Interviewer: The target is a DNA-binding protein from Bifidobacterium: MATDMLPKYVRDISDRLDVLADTVRDVFDTIYVNEEEAMRFLGVGRDFFRRYYKPFCGLKQGNTMTYRKSELLARRERLRSELGGSRAVDSE

The starting nanobody, numbered sequentially along its chain, is: QVQLQESGGGLVQAGGSLRLSCAASGNTSDIDFMGWYRQAPGKEREFVAGILDDIINYADSVKGRFTISRDNAKNTVYLQMNSLKPEDTAVYYCAAQNVDDDDQYWGQGTQVTVSS

This is the structural model for those sequences.
Amino acid sequence: MATDMLPKYVRDISDRLDVLADTVRDVFDTIYVNEEEAMRFLGVGRDFFRRYYKPFCGLKQGNTMTYRKSELLARRERLRSELGGSRAVDSE
Amino acid sequence: QVQLQESGGGLVQAGGSLRLSCAASGNTSDIDFMGWYRQAPGKEREFVAGILDDIINYADSVKGRFTISRDNAKNTVYLQMNSLKPEDTAVYYCAAQNVDDDDQYWGQGTQVTVSS
């Protein structure tokens, strides 16, 4: 990244844009899915989901495991990188 | 059943480091996953880092700064937190899970406060 010696007002605008982007993502990212819905979205089987996704993306709220879409997608991207892209999750 | 005890939290200045520990006791033979979540005031509990066998995952917000490790002989997981930011301020919870069921075990939490 080039050295950022930008004026203060440009940095302030950049900070505001980051907040807006986070807000928009949160609104569209508040989808709660059960295990089966998460598996269907990702296109993976149950054993693969439970080993590579569930422990890292699941959060139990009361008696229900929930999964954020953005967390599932982030995990999928990392898995593609780590596993060399030869698995079923190589592309959408 | 399974009890989890966290330690290592505290107050630290931004840029500093802390090391959290979580020891599991009780019926630990079925525990596959151990990891860390955190909850800041007014926010939902979020995943930080976790380890299952040789599989390690980090939340994007902490990757490169935090390192998780596990001592299976002691049933203990560690979180080395470097380059701490005020945004890392939260109660950190240890979590343990058997991946074949939906039981999640939680510690009591340890407060981490990062001052600017």

Designer: All structures and binding outcomes here come from computation, with nothing measured.

Interviewer: The first candidate changes Q to L at position 97, in the binder's CDR3. What happens?

Designer: Predicted affinity falls. Q97 only grazes the target's K54, P55 and M65, yet with leucine the model cannot place the binder reliably. Such light contacts don't explain the loss. The starting design remains the parent, on which the next substitution is made.

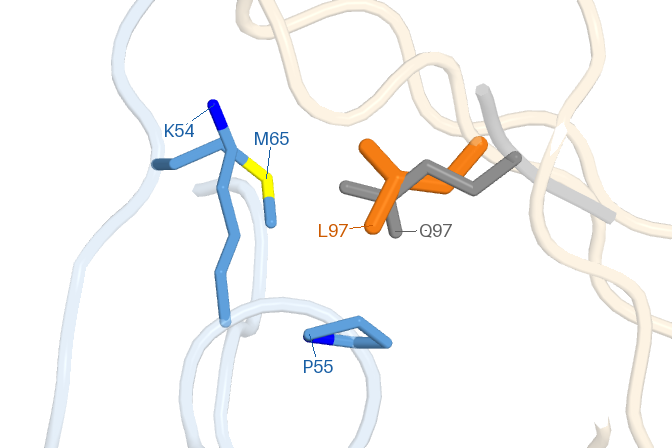
Q to L at position 97 beside target K54, P55 and M65, with the old side chain gray, the new one orange and target residues blue. In every panel, a dashed line is a polar contact in that particular model; only those that persist from model to model count as bonds in the text.

Interviewer: What about I to V at position 55, in CDR2?

Designer: The modelled interaction gets stronger. Valine rests against the same target residues as isoleucine did: R51, Y52 and F56. With the partners unchanged, my inference is that a branched hydrophobic side chain one carbon smaller fits this spot more comfortably. This candidate becomes the parent.

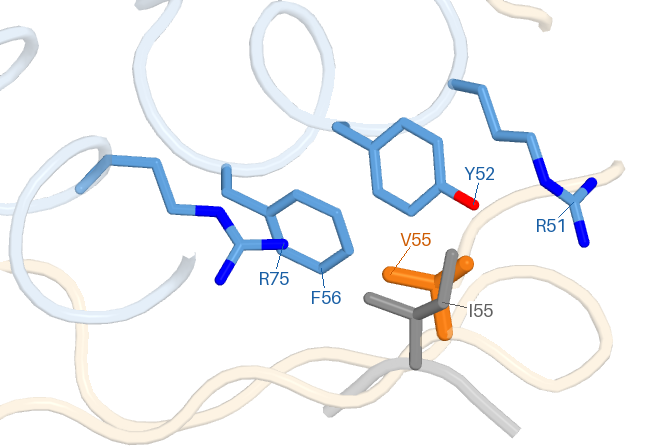
I to V at position 55, with target R51, Y52, F56 and R75.

Interviewer: And N to R at position 57, also in CDR2?

Designer: That is predicted to impair binding severely. In the parent, N57 lies against the target's F56 and R75 and hydrogen-bonds to R75 and R78. With arginine, no dependable complex emerges. A long, positive side chain facing two target arginines probably brings both repulsion and crowding. The parent stays.

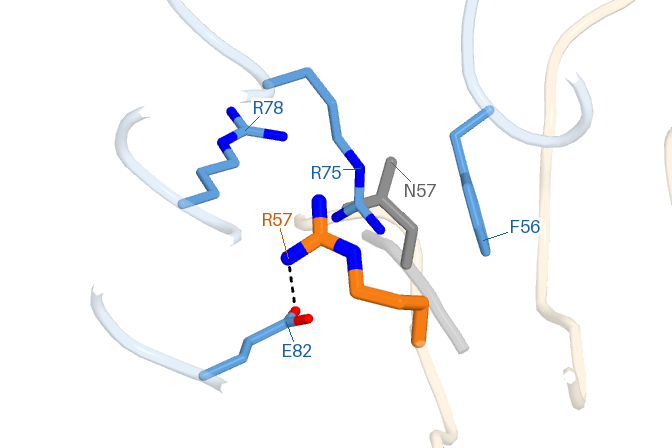
N to R at position 57, with target F56, R75, R78 and E82.

Interviewer: How does V to M at position 55 fare?

Designer: Predicted affinity drops sharply, so valine is kept. Valine nestles against the target's R51, Y52 and F56, whereas methionine leaves the binder's placement uncertain. Both are hydrophobic, which suggests that the longer, more flexible chain is a poor shape for this site.

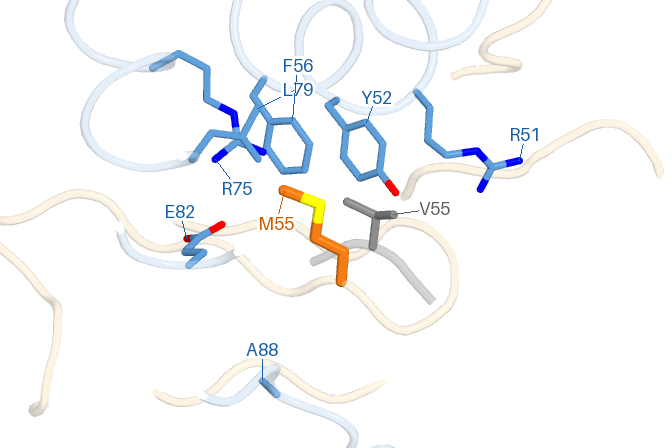
V to M at position 55, with target residues including R51, Y52, F56 and R75.

Interviewer: What does N to D at position 57 do?

Designer: It makes the nanobody more likely to bind, by the model. Aspartate is about the size of asparagine and stays against the target's F56 and R75, while the hydrogen bonds to R75 and R78 become salt bridges. It also sits near the target's negative E82, but attraction to the arginines apparently outweighs that. The new parent carries V55 and D57.

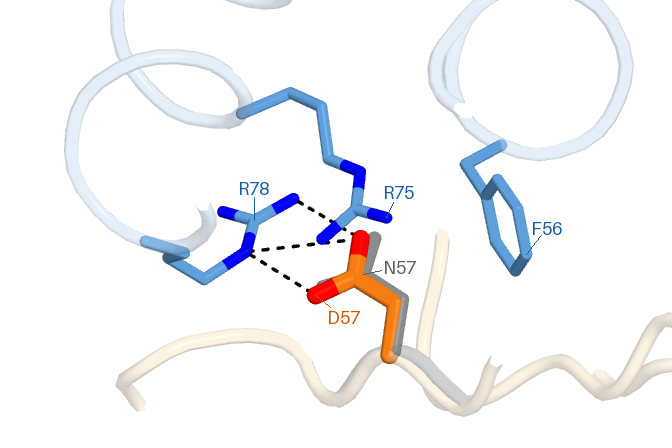
N to D at position 57, with target F56, R75 and R78.

Interviewer: And Q to D at position 97, back in CDR3?

Designer: The modelled interaction weakens, and Q97 stays. Glutamine brushes the target's K54, P55 and M65, while the shorter aspartate brushes only P55. The binder's D102 is also no longer close to the like-charged target E35, which ought to help, so the contacts give no clear explanation.

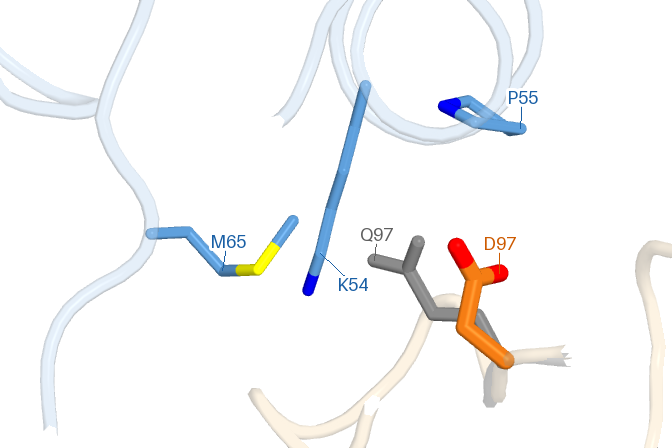
Q to D at position 97, with target K54, P55 and M65.

Interviewer: What follows from D to Q at position 54, in CDR2?

Designer: Predicted affinity goes down. The parent's D54 forms a salt bridge with the target's R51, and neutral glutamine finds no lasting partner. The binder's neighbouring V55 loses its contact with R51 too, so the aspartate may hold that arginine where the valine can reach it. The parent is unchanged.

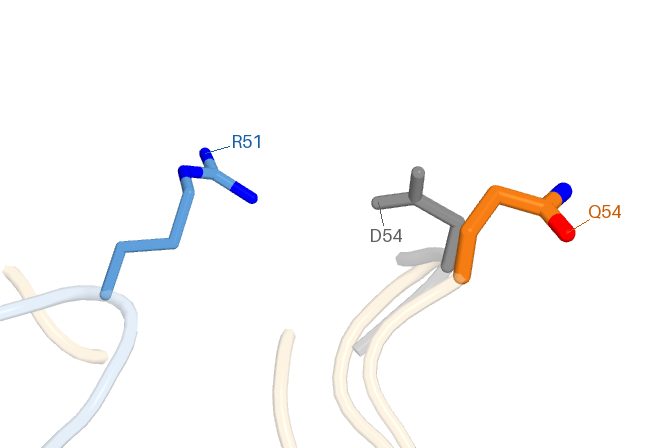
D to Q at position 54, with target R51.

Interviewer: Q to L at position 97 comes up again, now alongside V55 and D57. What is the result?

Designer: Predicted binding is about level with the parent's. Leucine turns glutamine's glancing contacts with the target's K54 and P55 into closer packing. Elsewhere, the binder's V99 leaves target R50, its D101 loses a backbone hydrogen bond to target K54, and its Q104 comes off target M65. Gains and losses seem to cancel, and Q97 is retained. The same substitution can fare differently in a different parent.

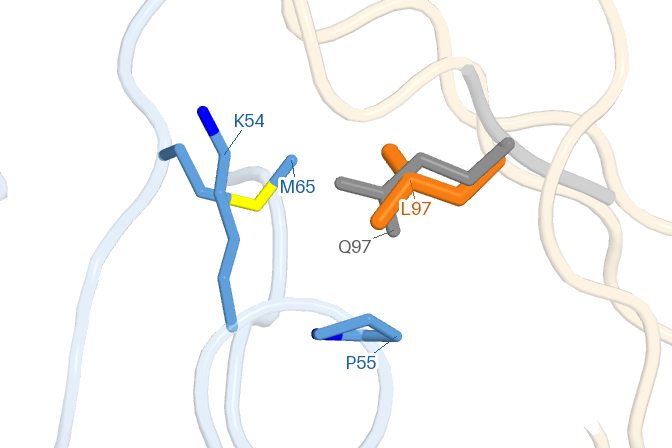
Q to L at position 97, with target K54, P55 and M65.

Interviewer: How about D to Y at position 57?

Designer: By the model, this candidate is far less likely to bind, and it has no trustworthy docked arrangement. Tyrosine removes the charge that pairs with the target's R75 and R78, and its ring may be too large for the space beside target F56. D57 stays.

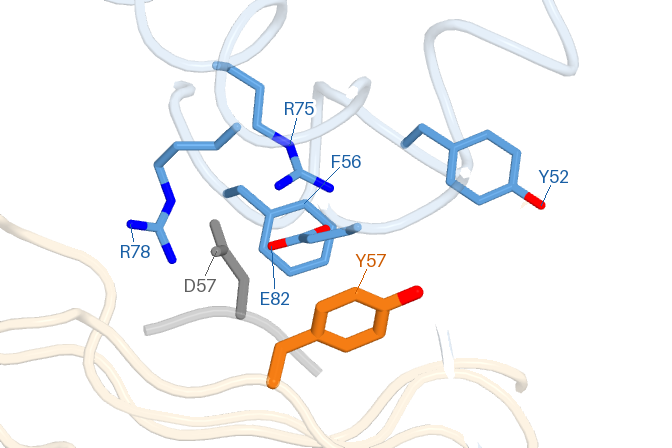
D to Y at position 57, with target Y52, F56, R75, R78 and E82.

Interviewer: And D to A at position 54?

Designer: It is predicted to impair binding and is not carried forward. Like glutamine, alanine makes no steady contact, the salt bridge to the target's R51 disappears, and the binder's V55 loses R51 as well. Two quite different neutral side chains give the same pattern, which points to the missing charge.

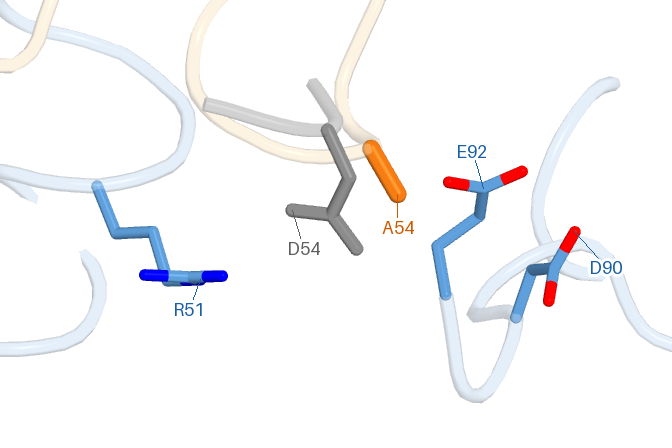
D to A at position 54, with target R51, D90 and E92.

Interviewer: V to I at position 55 restores the starting residue. What does that do?

Designer: The modelled interaction gets weaker, so V55 remains. Isoleucine still meets the target's R51, Y52 and F56, but the salt bridge from the binder's D54 to R51 is lost. The extra carbon may disturb how that arginine lies, which would make binder positions 54 and 55 interdependent.

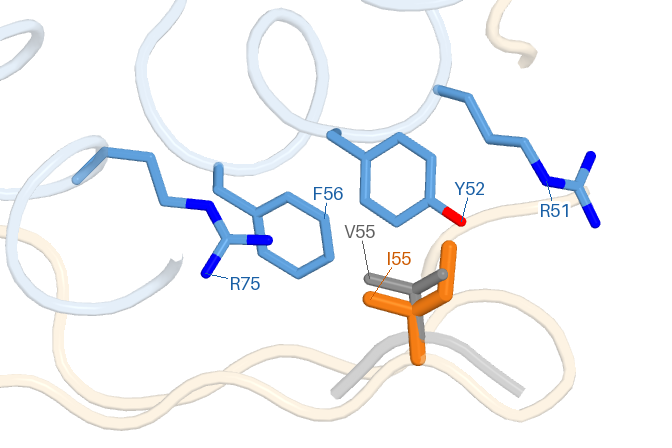
V to I at position 55, with target R51, Y52, F56 and R75.

Interviewer: What happens with Q to N at position 104, in CDR3?

Designer: Predicted affinity falls steeply. Q104 hydrogen-bonds to the backbone of the target's G58 and K60 and lies against L59 and M65. Asparagine has the same amide on a shorter stem and merely skims M65, so reach seems to matter.

The binder also shifts. Its Y37 and Q97 gain contacts with target P55, and its D102 forms a salt bridge with target R50. But its D54 and V55 let go of target R51, and its V99 loses a backbone hydrogen bond to target K54. The parent keeps Q104.

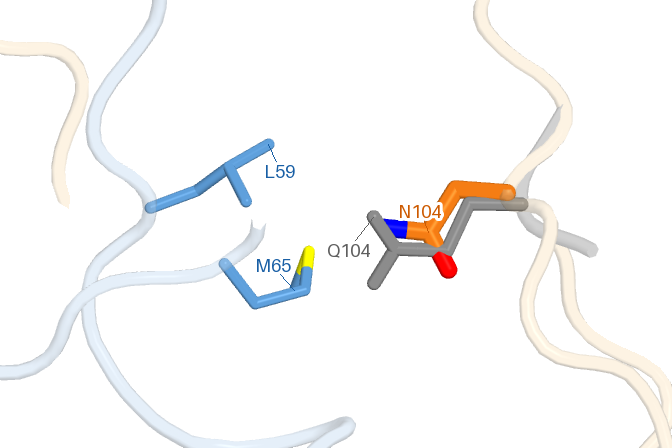
Q to N at position 104, with target L59 and M65 and the old binder laid onto the new pose.

Interviewer: And D to L at position 102, in the same loop?

Designer: The modelled interaction becomes much weaker. D102 forms a salt bridge with the target's K54, makes a backbone hydrogen bond to K60 and rests on M65, though it lies near the negative E35. With leucine, the model finds no convincing complex. Pairing with the lysine is probably worth more than relief from E35, and D102 is kept.

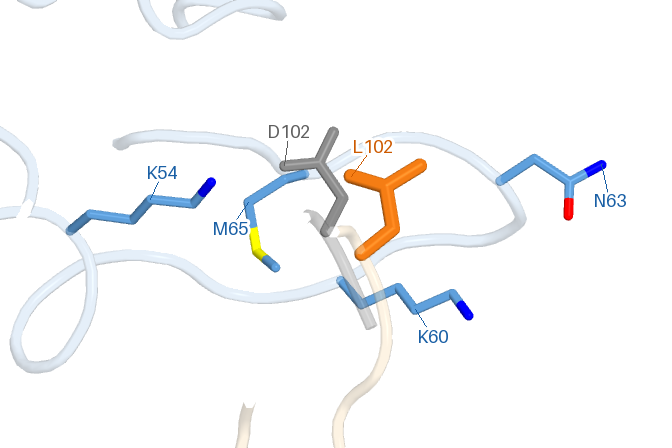
D to L at position 102, with target K54, K60, N63 and M65.

Interviewer: What about G to A at position 50, in CDR2?

Designer: That is predicted to impair binding badly. G50 makes only faint contact with the target's F56, yet adding a methyl group leaves the binder without a reliable placement. Glycine may leave room for that ring, or allow a backbone shape that alanine disfavors. The parent stands.

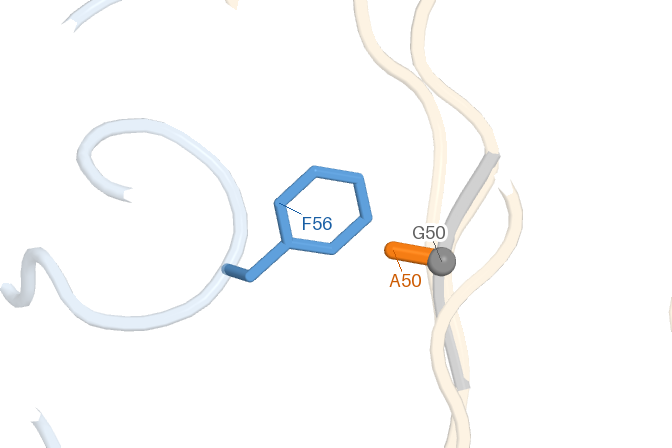
G to A at position 50, with target F56 and the variant laid onto the parent's pose.

Interviewer: How does D to G at position 57 turn out?

Designer: Predicted affinity declines, so D57 is retained. Glycine gives up the salt bridges to the target's R75 and R78 and hardly reaches F56 and R75. The binder's D60 now pairs with target R78, though its K63 comes near that same positive charge, and its Y37 gains a hydrogen bond to the backbone of target G58. Glycine's setback is milder than those of arginine and tyrosine, perhaps because it adds no bulk.

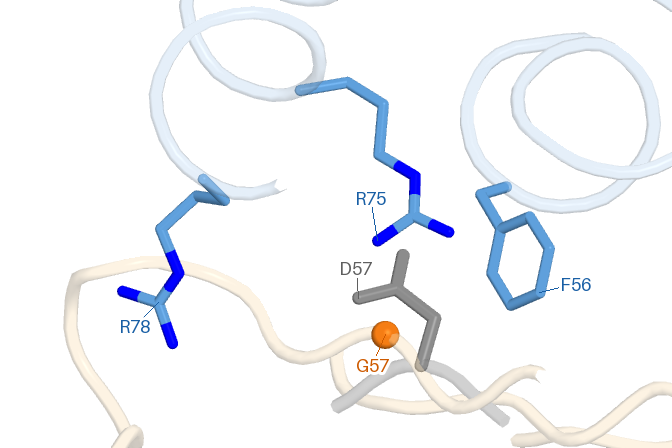
D to G at position 57, with target F56, R75 and R78.

Interviewer: What does L to Y at position 52, in the binder's CDR2, bring?

Designer: Predicted affinity rises. Leucine touches only the target's R51, while tyrosine spreads across R51, P55 and F56, plausibly because a flat aromatic ring suits proline and phenylalanine surfaces.

CDR3 adjusts too. Its Q97 gains a hydrogen bond to the backbone of target P55, and its V99 trades packing against target R50 for K54. Its D101 loses the backbone hydrogen bond to target K54, and its Q104 leaves target M65. This candidate is the new parent.

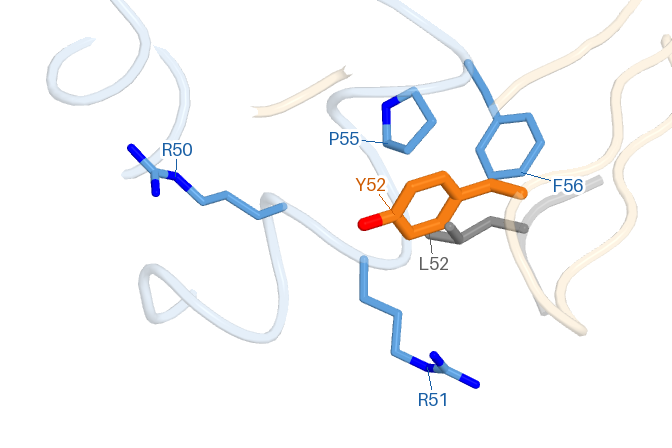
L to Y at binder position 52, with target R50, R51, P55 and F56.

Interviewer: And G to D at position 50?

Designer: The model makes binding far less likely, and glycine stays. Where G50 sits lightly beside the target's F56, aspartate yields no credible complex. Neutral alanine also fares badly, so I suspect that having a side chain here is the problem, whatever its charge.

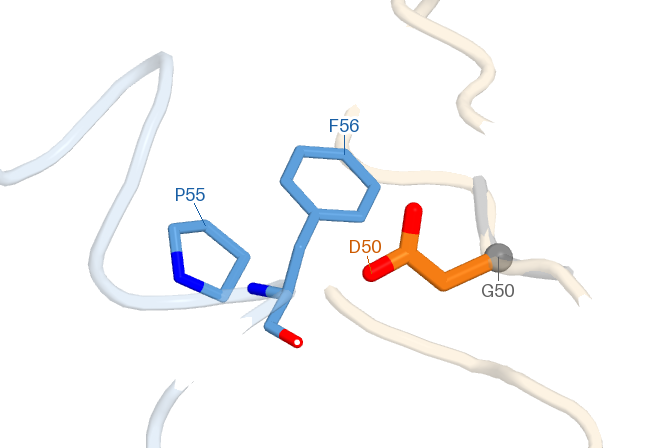
G to D at position 50, with target P55 and F56 and the variant laid onto the parent's pose.

Interviewer: Which design comes out best overall?

Designer: The one combining L to Y at position 52, I to V at position 55 and N to D at position 57, all in CDR2. Its predicted binding is far stronger than the starting design's, and its interface is modelled with confidence.

Its sequence is: QVQLQESGGGLVQAGGSLRLSCAASGNTSDIDFMGWYRQAPGKEREFVAGIYDDVIDYADSVKGRFTISRDNAKNTVYLQMNSLKPEDTAVYYCAAQNVDDDDQYWGQGTQVTVSS

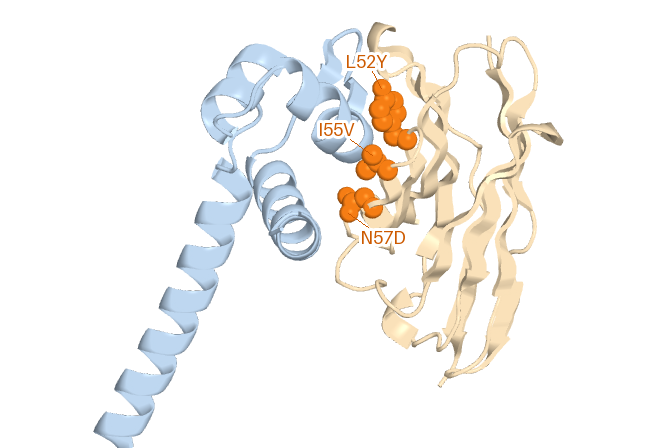
The whole final complex, with the target pale blue, the binder pale orange and the side chains that differ from the start as orange spheres.

Interviewer: So what does this target want from a binder?

Designer: The predictions favor hydrophobic cover over the target's P55 and F56, supplied by the binder's aromatic F33, F47 and Y52 and its compact V55 and V99. Around that patch, they favor acidic residues facing the target's positive charges: D53 and D54 with target R51, D57 with target R75 and R78, D102 with target K54, and E44 with target R68. The binder's Q104 has the length to reach the backbone of target G58 and K60, while its W106 covers target L59. Neither replacement improves on its Q97. The roles of binder positions 33, 44, 47, 53, 99 and 106 rest on modelled contacts alone.

In the binder, the predictions argue against removing the negative charge at 54, 57 or 102, placing a bulky or positive residue at 57, going larger than valine at 55, shortening Q104, or replacing the glycine at 50.